The target is a glutaredoxin family protein from Mammaliicoccus.

Target sequence: MKNVIIYTQDQCPPCQFVKQYFDQNEIDYTEKNIKNSKFKSELIDLDSFSTPTVLIDDKVFYQVDIESFNKALGITQ

Starting nanobody, numbered sequentially along the chain: EVQLVESGGRLVRTGGSLRLSCAASGFTFSRALMGWFRQAPGKEREVVAAIKGSGGSATHASFVKGRFTISRDNAKNTVYLQMNSLKPEDTAVYYCAAALYYSRNTGRIVDYWGQGTQVTVSS

Modelled complex:
């Protein structure tokens, strides 16, 4: 079981795309929208200026890369 | 008053190199996430690189893939972008950006923007 976190913001089509990908693959995840200043500070600690930023266990993904997500999640194509 | 002032943008030939600078004032520079964004004509502004002031790592967008390097000099309150192997598709206005902890500007990660500096890469 992987610990999955996605950092998002409002009006973010790539964020919606990644959440839909998680839903379709039945991946449980925690959404952290940076409208909450605590989550914004967490994103700064990850050296990220972008949303979505995805954490899968201890790996940080700064851009949408489905192949890399599949590998980290153990999803075969 | 927070100011981010970019410099160093100019016309260069394909394959050339260029170093951008961003002088910062009005905040605790060493505690800020600093970064570079770019905006090509007709495109949305996109992140190029980021660097944390606490001695943390730098991150770079995949489209620059080893060609650009962000660095910072906390003694001079300056962040740099070294741009090598420039291509025409790198033509854009380059913006310095800052994100601060505990910002009241929630909902967006960037708290302060520079005015931008034009980089033009000719064939």

All structures and binding effects described here are computed predictions rather than experimental measurements.

## Design 1

Q: The starting nanobody is the first template. What does L33S in CDR1 do to it?

A: Predicted affinity falls sharply. Binder L33 rests against target I44, D47 and F49, and with serine the model finds no reliable binding pose. Serine is probably too small and polar to cover this largely hydrophobic patch. The edit is dropped.

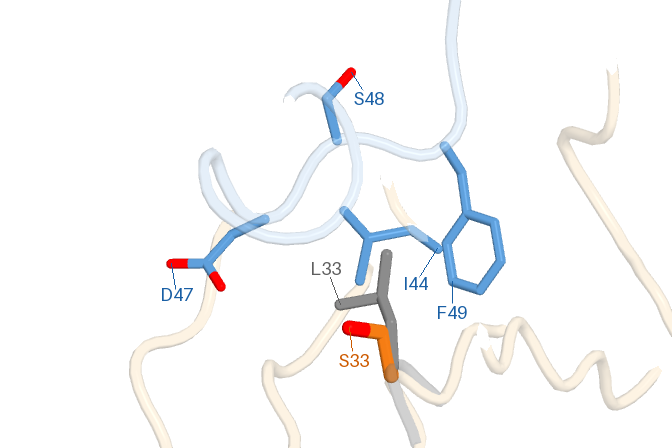
L33S overlaid on the template's pose, with the old side chain gray, the new one orange and target I44, D47, S48 and F49 blue. Here and below, any dashes link polar atoms that lie close in one sampled model; some don't hold up in repeat predictions, and the text doesn't count them.

## Design 2

Q: How does G35Y, also in CDR1, fare?

A: It is predicted to impair binding severely. Binder G35 only grazes target F49, and the tyrosine design cannot be placed with confidence, which suggests there is no room for a ring. The template keeps glycine.

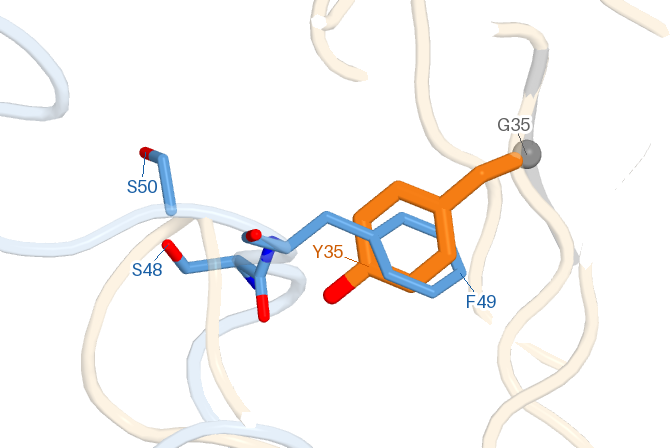
G35Y overlaid on the template's pose, beside target S48, F49 and S50.

## Design 3

Q: What follows from Y101Q in CDR3?

A: Predicted affinity is about the same, so Y101 stays. The tyrosine lies against target S41, I44 and D45 and hydrogen-bonds to D45. Glutamine keeps most of this and adds a bond to the S41 backbone, perhaps offsetting the lost bond between binder Y102 and S41.

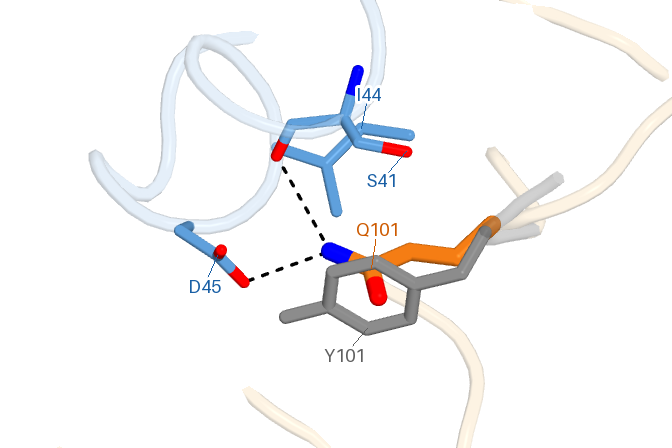
Y101Q with target S41, I44 and D45.

## Design 4

Q: What does S103E in CDR3 change?

A: Predicted binding hardly moves, and the template stands. Binder S103 only brushes target S37 and K40, and glutamate makes no lasting contact. Hydrogen bonds from binder Y102, N105 and T106 disappear at no apparent cost.

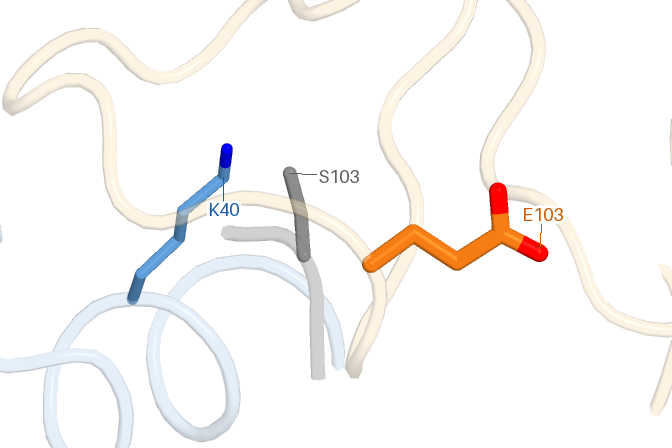
S103E near target K40.

## Design 5

Q: What is the effect of I109M in CDR3?

A: Predicted affinity rises, and this design becomes the template. Binder I109 sits against target K40, L43, I44 and F49. Methionine trades target I44 for I34, and its backbone hydrogen-bonds to K40. Its flexible, unbranched side chain may fit this hydrophobic surface better.

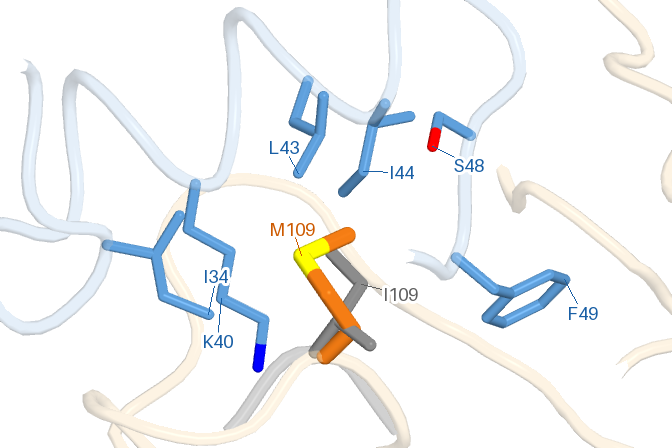
I109M among target I34, K40, L43, I44 and F49.

## Design 6

Q: How does the CDR3 pair A98I+A99Q perform?

A: The design is far less likely to bind, by the model, and is discarded. Binder A98 lightly touches target F49, while A99 nestles against target I44 and F49. No dependable pose emerges after the edits. Crowding is plausible, but either edit could be responsible.

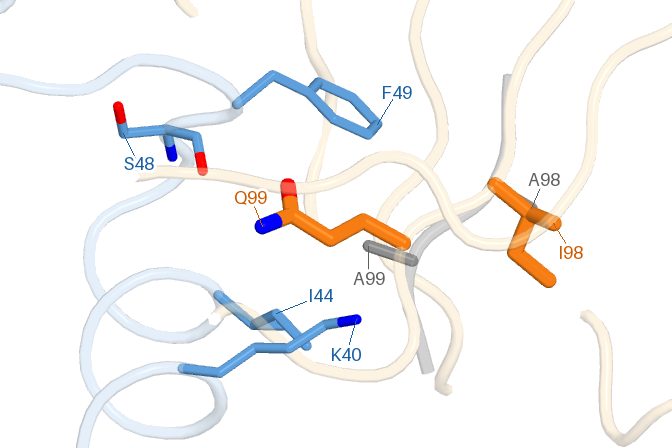
A98I+A99Q overlaid on the template's pose, with target K40, I44, S48 and F49.

## Design 7

Q: What happens with S57T+M109L, in CDR2 and CDR3?

A: Predicted affinity falls steeply, so neither edit is kept. Binder S57 hydrogen-bonds to target D47, and M109 contacts target I34, K40, L43 and F49. Although both edits are conservative, the pose becomes uncertain, leaving no new contacts to explain the loss.

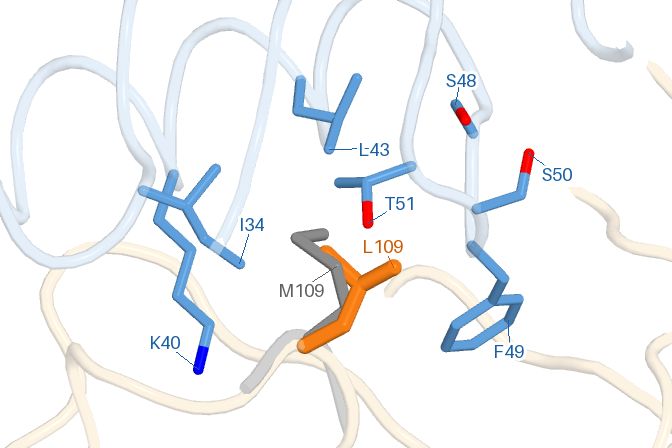
M109L with nearby target residues, including I34, K40, L43 and F49.

## Design 8

Q: What does L33N in CDR1 do?

A: It is predicted to impair binding greatly, and leucine stays. Binder L33 now covers target I44, D47, S48 and F49, whereas asparagine yields no convincing pose. Asparagine is closer to leucine in size than serine is, so the two results suggest a need for hydrophobicity.

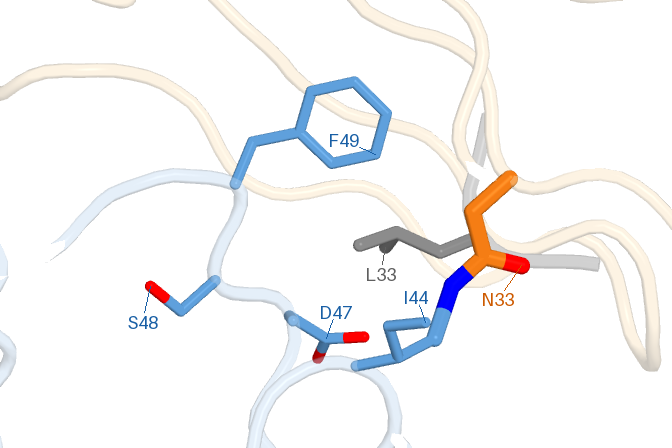
L33N beside target I44, D47, S48 and F49.

## Design 9

Q: How does Y101R+M109L in CDR3 compare with the template?

A: By the model it is much less likely to bind, and it is set aside. Binder R101 forms a salt bridge with target D45 but loses the tyrosine's contact with I44. Binder L109 reaches target S50 but lets go of K40. Binder Y102 and T106 also lose contacts. M109L appears in design 7 too, making it a suspect, but it is not tested alone.

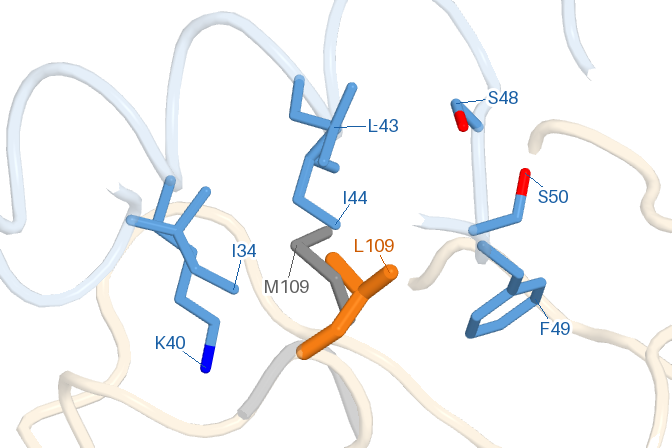
M109L among target I34, K40, L43, I44, F49 and S50.

## Design 10

Q: What comes of Y102L in CDR3?

A: Predicted affinity stays roughly level, and the template is unchanged. Leucine loses the tyrosine's packing against target S41 but keeps the hydrogen bond to it. That bond comes from the binder's backbone, which may explain the tolerance.

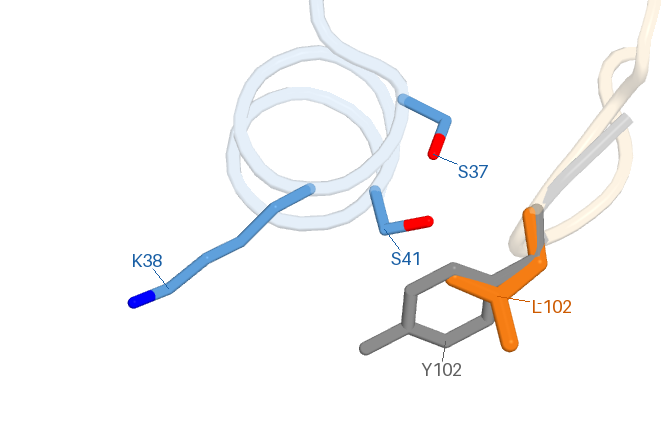
Y102L with target S37, K38 and S41.

## Design 11

Q: What is the result of A50Y+N105E, in CDR2 and CDR3?

A: Predicted affinity falls a long way, and both edits are dropped. Binder A50 sits against target F49, and the binder's N105 backbone bonds to target K40. The edited nanobody has no reliable pose. Tyrosine may crowd F49, though the effects cannot be separated.

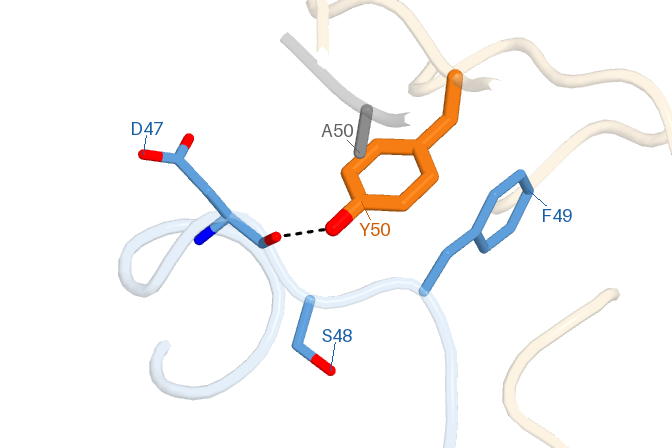
A50Y near target D47, S48 and F49.

## Design 12

Q: What does T59R+T106A, in CDR2 and CDR3, do?

A: The pair is predicted to improve binding and joins the template. Like threonine, binder R59 bonds to the backbone of target D47 and leans on Y62. Binder A106 keeps the packing against target K35 and S37. These unchanged contacts do not explain the gain, and neither edit can take sole credit.

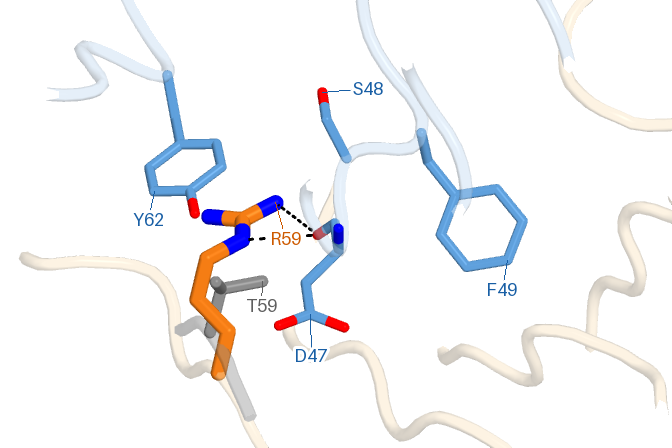
T59R with target D47, S48, F49 and Y62.

## Design 13

Q: How does G107I in CDR3 fare?

A: Predicted affinity falls, so glycine stays. Binder G107 makes a backbone-to-backbone hydrogen bond with target I34. Isoleucine loses it and merely skims target Q9. Glycine probably allows a loop shape that a branched residue resists.

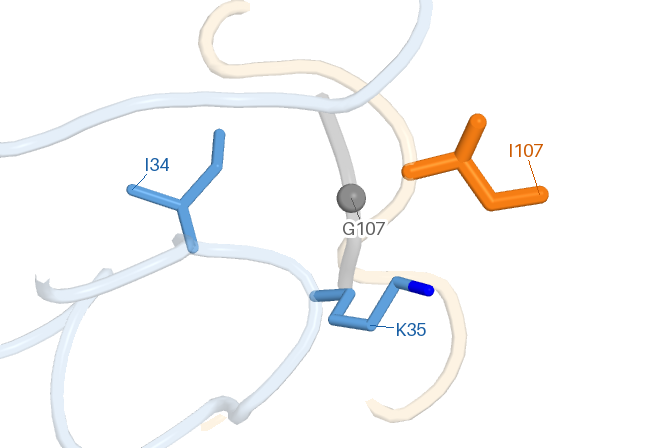
G107I beside target I34 and K35.

## Design 14

Q: What happens with A97F at the base of CDR3?

A: The model makes binding far less likely, and the edit is rejected. Binder A97 lies against target F49, and phenylalanine leaves the pose unresolved. The added ring probably competes for the space F49 occupies.

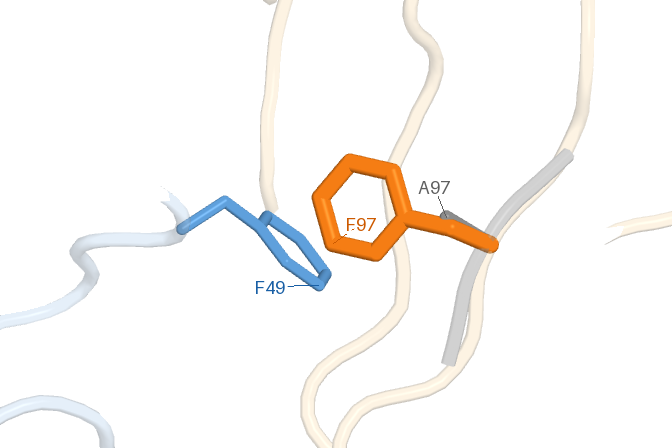
A97F overlaid on the template's pose, next to target F49.

## Design 15

Q: What is the effect of K52R in CDR2?

A: Predicted affinity rises, and the edit enters the template. Binder K52 bonds to the backbone of target D45 and forms a salt bridge with D47. Arginine keeps these and adds packing and a salt bridge with D45. Its broad guanidinium group seems suited to spanning both aspartates.

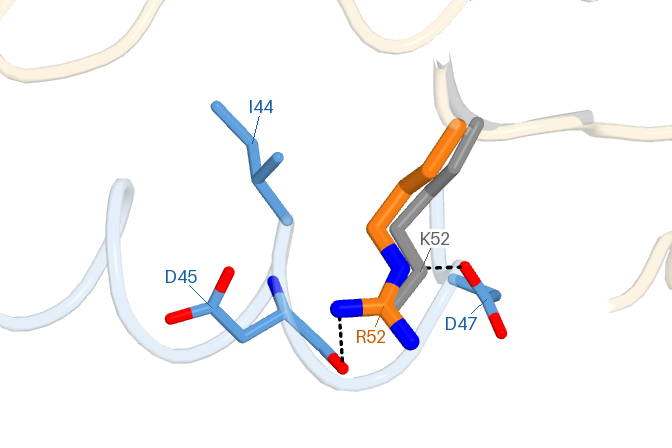
K52R with target I44, D45 and D47.

## Design 16

Q: What does Y102V in CDR3 change?

A: Predicted binding is about the same, so tyrosine stays. In this template, binder Y102 touches target S37, K38 and S41, with a backbone bond to S41. Valine holds no steady contact, and binder N105 and A106 lose theirs, while S103 gains packing against target K40. This stretch of loop appears able to rearrange at little cost.

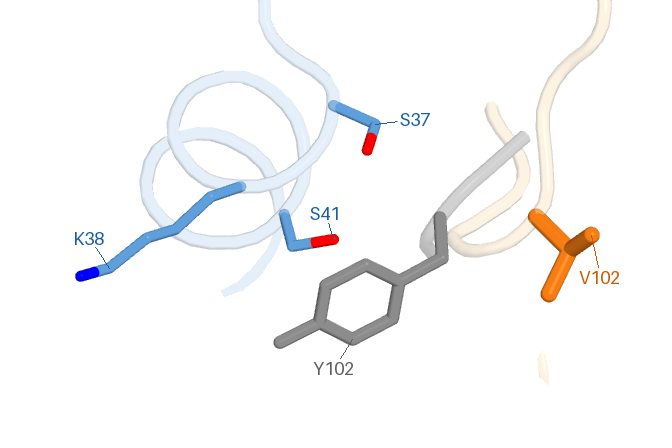
Y102V near target S37, K38 and S41.

## What the target wants

The best design carries K52R+T59R+T106A+I109M. It is predicted to bind far better than the starting nanobody, with moderate confidence in the modelled interface.

Final sequence: EVQLVESGGRLVRTGGSLRLSCAASGFTFSRALMGWFRQAPGKEREVVAAIRGSGGSARHASFVKGRFTISRDNAKNTVYLQMNSLKPEDTAVYYCAAALYYSRNAGRMVDYWGQGTQVTVSS

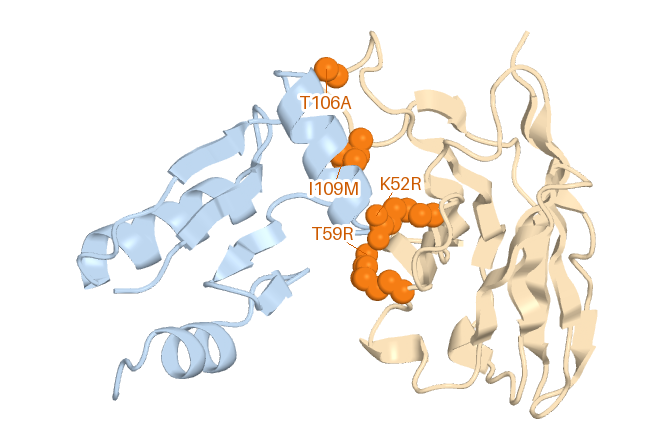
The final complex, with the target pale blue, the binder pale orange and the side chains that differ from the start as orange spheres.

The predictions favor a close-fitting hydrophobic pocket around target F49 and neighboring I44. Binder L33, F37, A50, A97, A99, M109 and V110 line it. Leucine suits position 33, methionine outperforms isoleucine at 109, and small residues are preferred at 35 and 97. The same may hold at 50, 98 and 99, though that evidence comes from paired edits.

Around the pocket, the model favors binder R52 facing target D45 and D47, glycine at binder 107, and binder R59 and A106 as a pair. Target K40 is held by CDR3 hydrogen bonds and a salt bridge with binder D111. Binder positions 101 to 103 tolerate the single edits tried, without gain.

The predictions argue against polar residues at binder 33, added bulk around target F49 and a branched side chain at binder 107, and they suggest caution with leucine at 109.